# Substitutions in a minibinder against an IDEAL domain-containing protein

The binder covers a surface of the IDEAL domain-containing protein from Bacillus nakamurai that is made of two helical stretches and the loop between them. The helices offer a mixture of hydrophobic and charged side chains, and the loop carries a tyrosine flanked by serines.

Target sequence: MELERSKLLKNQVQIVINLIQDRKRNNEHSFYDTLLNRLYKIYELLKEERLRNENINGAMRAYLDTNLVKSYSDPLVIELDKLEMLLK

Starting binder, a helical design of 68 residues: MSPQDRFERLLREHGAEEALGIYRRLRRYPARNPELKRAVAEEIRAAMEKHPELRGELEALLERAMAQ

Structure prediction before any mutation:
């Protein structure tokens, strides 16, 4: 169970990182840099099996408060929600 | 039973699954920027077309969503 959750977490963190990196190619924004830094730390801890209480609390609210998001169907909204659920 | 639980029950009883999803999402993540509010308004109005019997309730939801 924990091994399967760890694999799901690693995969989901990578999905979100890839989405943000793709978006940064066309549009720089401090939100992206801040979230990437948090995600890189979480990913390294996952690789080292040292993740404990780390989370992305507040990231979704911060994203939704930017002018970067036009719809709740935004793939980044969807994938952030999935990642937040997995980190619970 | 909370007022929120009563509203969800009402939507479910009328088979308004789209409206229920909109309501639950807005409770978790209110729309504050203008573009997101516009998208929400379009979704609620589409739900009104599918469920004209709920127009009053969905108009109230729309008003509250725009005031957030």

At the outset, binder helix 2 places Arg25 against the target's Tyr72 and pairs Arg28 with the target's Asp81. The following binder loop, including Tyr29, reaches both target helices, while Leu36 and Val40 of binder helix 3 rest on the target's loop.

All structures and outcomes here come from computation, and none was measured in the laboratory. Each round alters the best design so far, and every substitution is in the binder.

## Round 1: Leu36Glu

Leu36Glu gives a large predicted loss. In helix 3, the leucine lies against the target's Leu64, Val69, Ser71 and Tyr72, whereas the glutamate variant cannot be placed reliably on the target. A likely reason is the cost of stripping water from a charged group in a largely hydrophobic patch. Leucine stays.

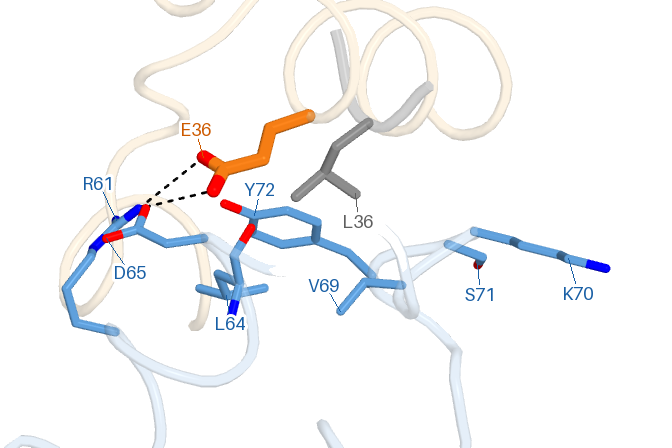
Leu36Glu, with the old side chain in gray, the new one in orange and target residues, including Leu64, Val69 and Tyr72, in blue. Dashes in these pictures mark polar contacts in a single prediction; the text counts only contacts that most of the models share.

## Round 2: Val40Ala

With Val40Ala, the design is predicted to bind better. Valine in helix 3 presses on the target's Tyr72, which alanine only grazes. Binder Arg28 now meets target Met85, and binder Tyr29 gains packing and a hydrogen bond with target Asp81, although binder Asn33 loses its hydrogen bond to the backbone of target Leu64. The smaller side chain may let the rest of the interface settle more favorably. Ala40 is carried forward.

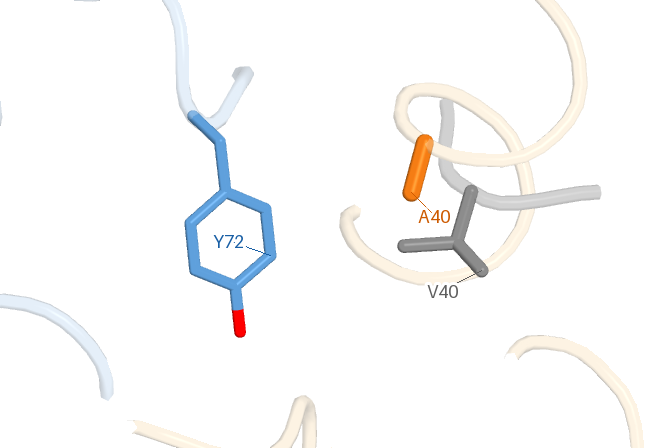
Val40Ala beside the target's Tyr72.

## Round 3: Gly21Ser

The predicted effect of Gly21Ser is negative. Neither residue at this helix 2 position makes lasting contact with the target, so the cause is probably indirect. Binder Asn33 recovers its bond to target Leu64, but binder Arg25 loses a hydrogen bond to the backbone of target Tyr72. Glycine is retained.

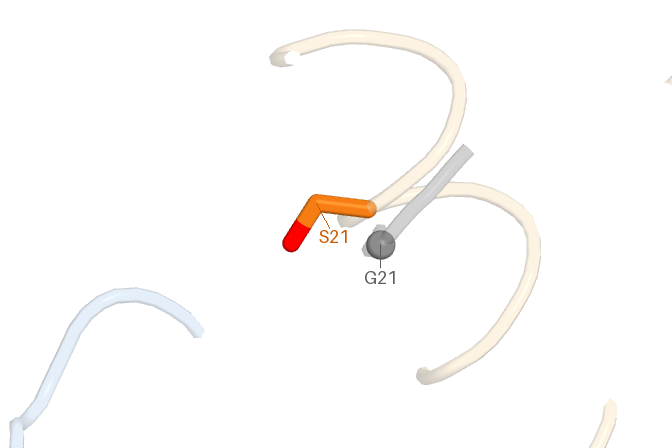
Gly21Ser, with no target residue near enough to be drawn.

## Round 4: Pro30Asp

Computed binding goes down sharply with Pro30Asp. The backbone of this loop proline hydrogen-bonds to the target's Arg61, and with aspartate no dependable complex emerges. An acid might seem a good partner for arginine, but proline also restricts the backbone, and that restraint may hold the loop in its binding shape. Proline stays.

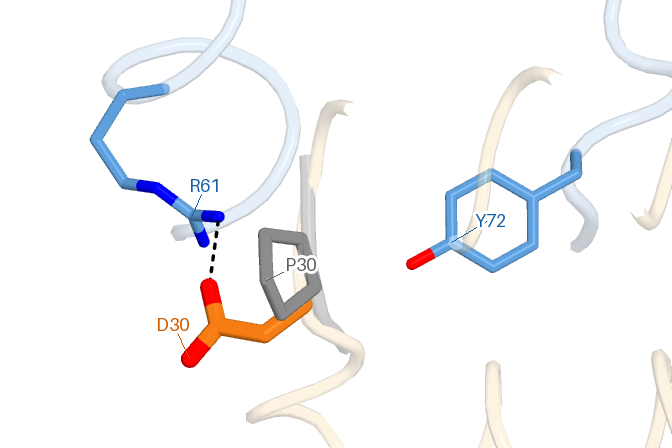
Pro30Asp with the target's Arg61 and Tyr72.

## Round 5: Arg25Glu

Arg25Glu is inferior by the score. From helix 2, arginine lies along the target's Tyr72 and Ile78 and hydrogen-bonds to the Tyr72 backbone. Glutamate keeps only the Tyr72 packing and brings a negative charge near target Asp81. Repulsion may explain why binder Tyr29 also lets go of Asp81, while binder Arg28 trades contact with target Met85 for a salt bridge to target Glu84. The substitution is dropped.

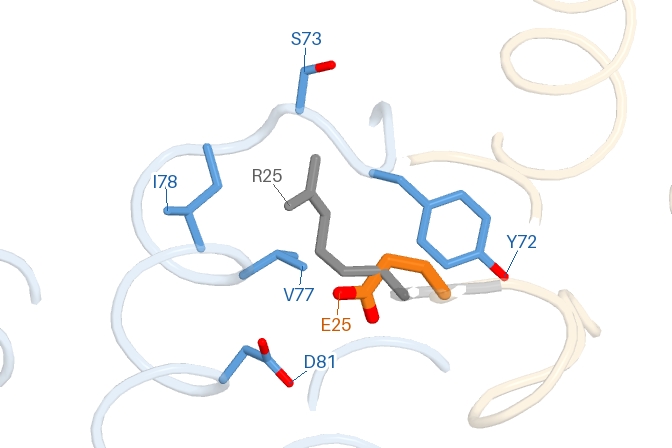
Arg25Glu among target residues including Tyr72, Ile78 and Asp81.

## Round 6: Leu36Ile

Leu36Ile leaves computed binding about unchanged. Leucine at this stage touches the target's Leu64 and Ser71; isoleucine instead runs along the target loop from Val69 to Tyr72, and binder Glu35 gains a salt bridge to target Lys70. The site appears to accept either hydrophobic shape. With no advantage to the change, Leu36 remains.

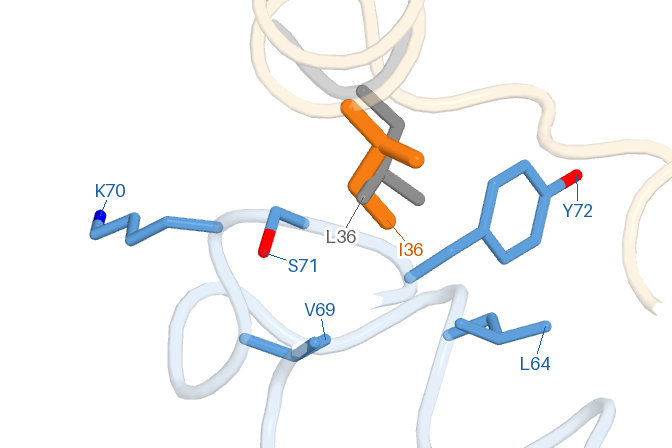
Leu36Ile with the target's Leu64 and Val69 through Tyr72.

## Round 7: Leu26Ser, Tyr29Asn, Leu36Trp and Ala40Ile

Together, Leu26Ser, Tyr29Asn, Leu36Trp and Ala40Ile are predicted to bind far worse. No credible arrangement on the target is found. Serine shortens a side chain resting on target Tyr72, and asparagine replaces the ring lying on target Met60 and Leu64, while tryptophan and isoleucine add bulk beside the target loop. Lost packing and crowding are both plausible, but no single substitution can be blamed. None is kept.

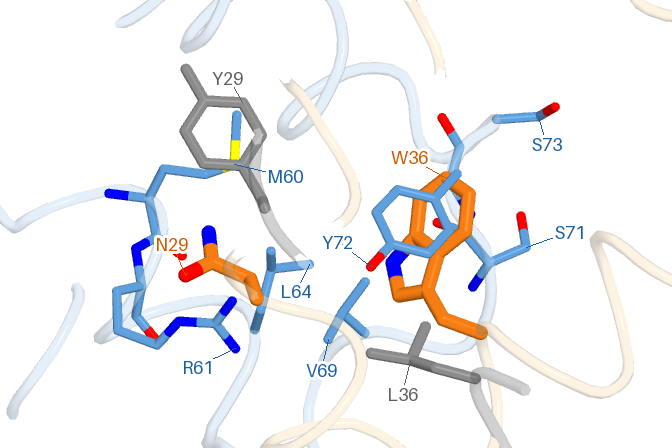
Tyr29Asn and Leu36Trp, overlaid on the earlier design's pose, with target residues including Met60, Leu64 and Tyr72.

## Round 8: Ala39Val

Ala39Val brings a large predicted gain. Both residues touch the target's Ser71 from helix 3, and the only other change is that binder Leu36 leaves target Leu64. Valine offers more surface, but the contacts do not explain so large an effect. This variant becomes the best design so far.

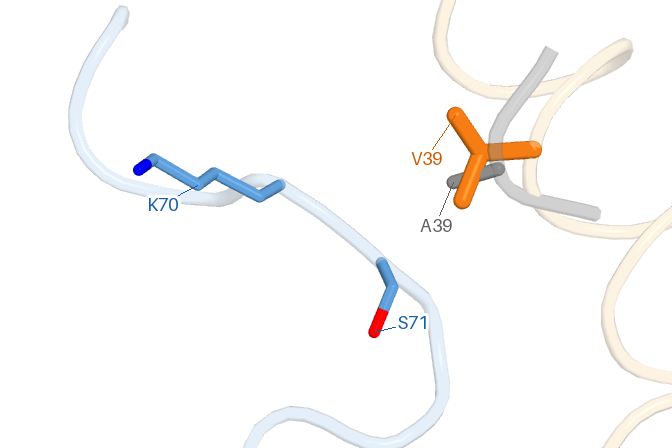
Ala39Val near the target's Lys70 and Ser71.

## Round 9: Gln4Ser, Val39Arg, Leu58Lys and Glu59Leu

Computed binding goes up with Gln4Ser, Val39Arg, Leu58Lys and Glu59Leu. Arginine keeps valine's contact with the target's Ser71, while binder position 4 in helix 1 and positions 58 and 59 in helix 4 have no persistent target partner before or after. The contacts do not reveal the source of the gain, so it belongs to the group. All four are carried forward.

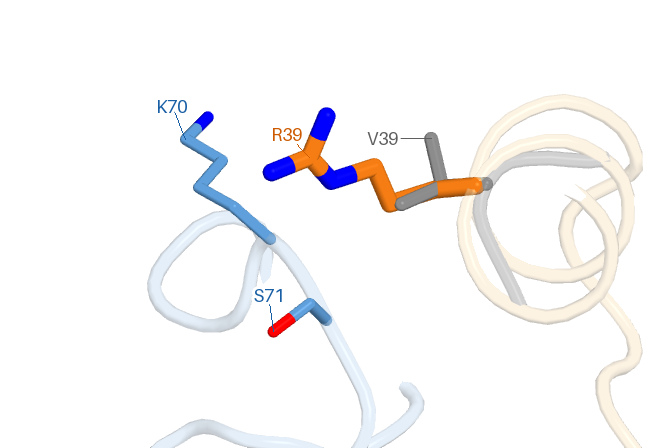
Val39Arg near the target's Lys70 and Ser71.

## Round 10: Arg25Gln, Leu26Glu, Arg28Lys and Glu43Ile

The combination of Arg25Gln, Leu26Glu, Arg28Lys and Glu43Ile is far inferior by the score. Beforehand, binder Arg25 and Leu26 lie against target Tyr72, binder Arg28 pairs with target Asp81, and binder Glu43 hydrogen-bonds to target Ser71 and Ser73. Afterward the binder's placement is uncertain, perhaps because helices 2 and 3 are disturbed at once. The set is discarded.

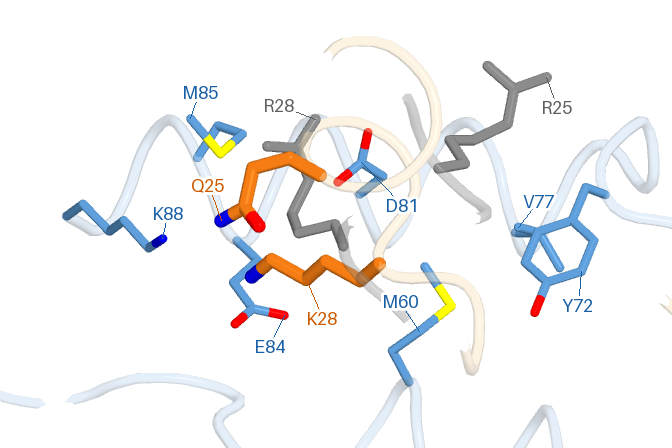
Arg25Gln and Arg28Lys, overlaid on the earlier design's pose, with target residues including Tyr72, Asp81 and Met85.

## Round 11: Arg28Ile

Arg28Ile has a strongly negative predicted effect. Arginine extends from helix 2 to form a salt bridge with the target's Asp81 and lie against its Met85; the shorter, uncharged isoleucine holds no target contact. Binder Tyr29 also loses target Asp81, and binder Arg25 loses target Ile78, suggesting that Arg28 helps position its neighbors. Arginine is retained.

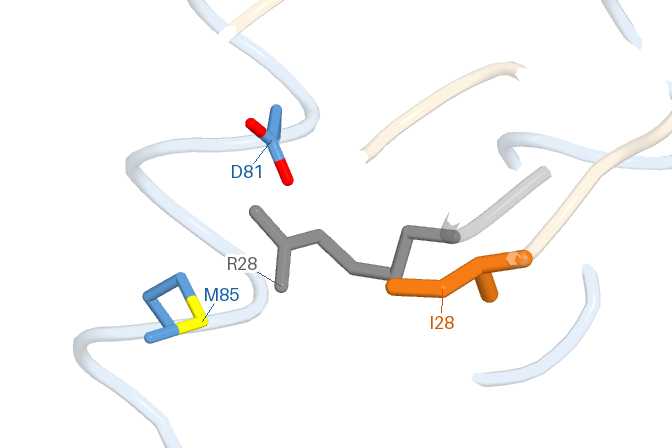
Arg28Ile with the target's Asp81 and Met85.

## Round 12: Arg25Ser, Arg32Gly, Leu36Ile and Glu43Asp

A large predicted loss follows from Arg25Ser, Arg32Gly, Leu36Ile and Glu43Asp. The variant has no trustworthy bound structure. Serine lacks the reach that lets binder Arg25 span target Tyr72, Val77, Ile78 and Asp81, glycine removes the loop side chain paired with target Asp65, and aspartate shortens the partner of target Ser71 and Ser73. Leu36Ile alone is neutral in an earlier design, which points toward the other three without separating them. All are dropped.

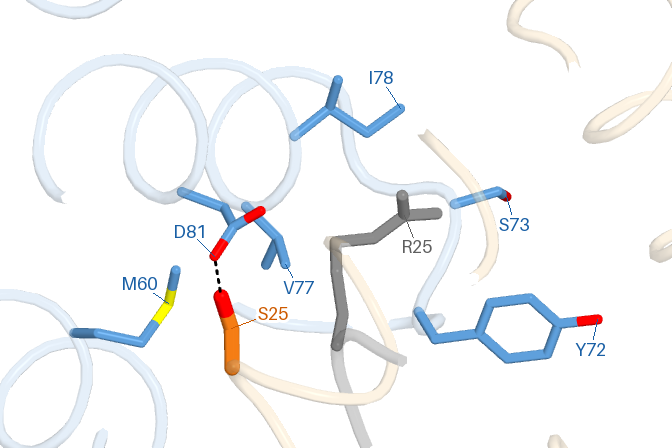
Arg25Ser among target residues including Tyr72, Val77, Ile78 and Asp81.

## Round 13: Leu26Pro

With Leu26Pro, computed binding goes down steeply. Proline still touches the target's Tyr72, but it lacks a backbone amide hydrogen and probably distorts helix 2. Consistent with this, binder Arg25 exchanges its bond to the Tyr72 backbone for a salt bridge to target Asp81, and binder Arg28 and Tyr29 lose packing against target Met85 and Asp81, respectively. Leucine stays.

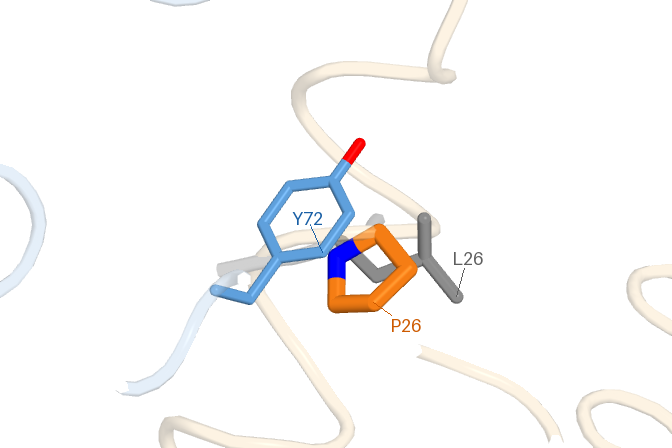
Leu26Pro beside the target's Tyr72.

## Round 14: Tyr29Leu

The Tyr29Leu variant is predicted to bind much worse. Leucine preserves the loop's hydrophobic contact with the target's Met60 and Leu64, but the hydrogen bonds to target Asp81, Glu84 and Tyr72 disappear. The binder shifts, bringing its Leu10, Ile22 and Tyr23 into contact and pulling its Arg25 off target Tyr72 and Ile78. Hydrophobicity alone seems insufficient where tyrosine supplies both a ring and a hydroxyl. Tyr29 is kept.

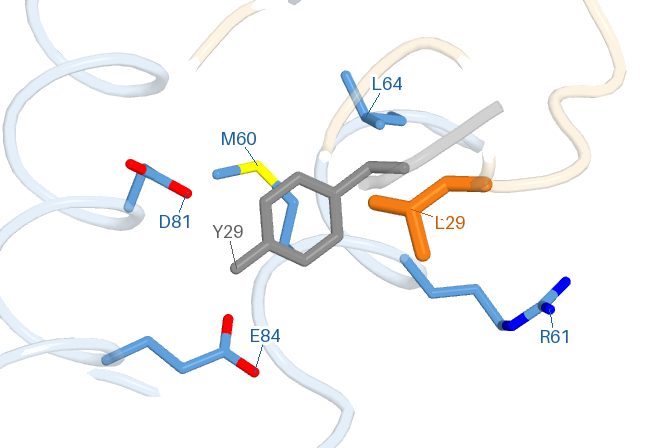
Tyr29Leu with the target's Met60, Arg61, Leu64, Asp81 and Glu84.

## Round 15: Leu26Ile, Tyr29His, Pro30Phe and Glu43Asn

For Leu26Ile, Tyr29His, Pro30Phe and Glu43Asn together, the predicted effect is strongly negative. The complex can no longer be modelled with confidence. Histidine may fall short of the target's Asp81 and Glu84, and phenylalanine may loosen the binder loop near target Arg61. The other two substitutions alter partners of the target loop, so the cause remains unresolved. The best design so far is unchanged.

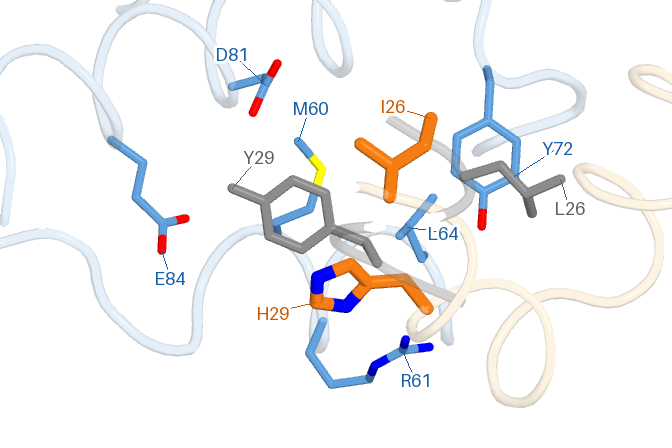
Tyr29His and Leu26Ile, overlaid on the earlier design's pose, with target residues including Met60, Tyr72, Asp81 and Glu84.

## Round 16: Glu43Pro

Glu43Pro produces a large predicted loss. Glutamate in helix 3 hydrogen-bonds to the target's Ser71 and Ser73, whereas proline merely brushes them. Binder Arg39 also leaves target Ser71, and binder Arg28 leaves target Met85. Both the missing hydrogen bonds and strain in the helix could contribute. Glutamate remains.

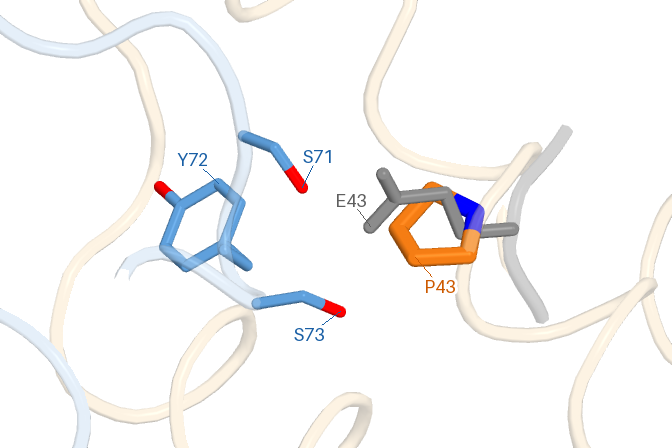
Glu43Pro with the target's Ser71, Tyr72 and Ser73.

## Round 17: Ala40Asn

By the score, Ala40Asn is inferior. Alanine rests on the target's Tyr72; asparagine adds a hydrogen bond to that residue's backbone and a contact with target Ser71. Binder Arg39 moves from Ser71 to bond with the backbone of target Val69 and Lys70, while binder Ala31 and Arg28 lose packing on target Tyr72 and Met85, respectively. As with valine, extra bulk here may unsettle the wider fit, even when it adds hydrogen bonds. Alanine stays.

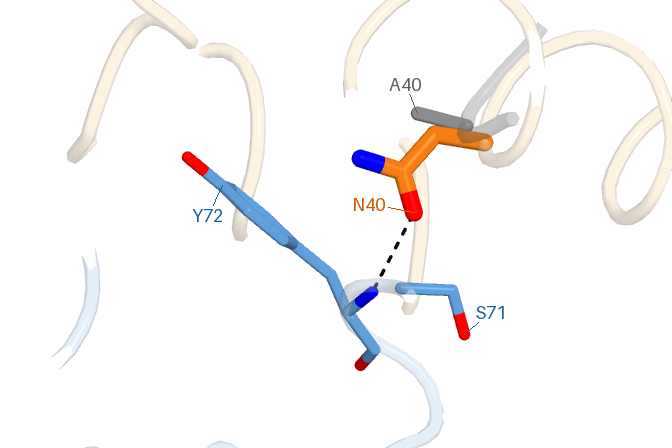
Ala40Asn with the target's Ser71 and Tyr72.

## The final design and what the target wants

The best design overall comes from round 9. It differs from the start by Gln4Ser, Ala39Arg, Val40Ala, Leu58Lys and Glu59Leu, is predicted to bind far better, and has a confidently modelled interface.

Final sequence: MSPSDRFERLLREHGAEEALGIYRRLRRYPARNPELKRRAAEEIRAAMEKHPELRGEKLALLERAMAQ

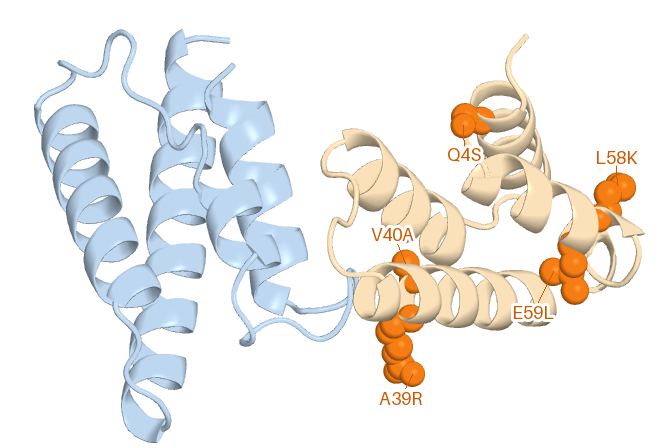
The whole final complex, with the target in pale blue, the binder in pale orange and side chains that differ from the start as orange spheres.

The predictions favor a binder that surrounds the target's Tyr72, here with Arg25, Leu26, Ala31, Leu36 and Ala40. Binder position 36 suits an aliphatic side chain, leucine or isoleucine, and position 40 a small one. At binder position 39, valine outperforms alanine, and arginine is compatible with a further predicted gain. Glutamate at 43 reaches both flanking target serines.

At the target's helices, the predictions favor long, positive arginines at binder positions 25 and 28, near target Asp81, and tyrosine at 29, which combines packing on target Met60 and Leu64 with hydrogen bonds to target Asp81 and Glu84. Binder Pro30 appears to support the loop, and binder Arg32 pairs with target Asp65, although it is never varied alone.

The predictions disfavor acids at binder positions 25, 30 and 36, proline at helical positions 26 and 43, serine at 21, larger residues at 40, and purely aliphatic replacements for Arg28 or Tyr29.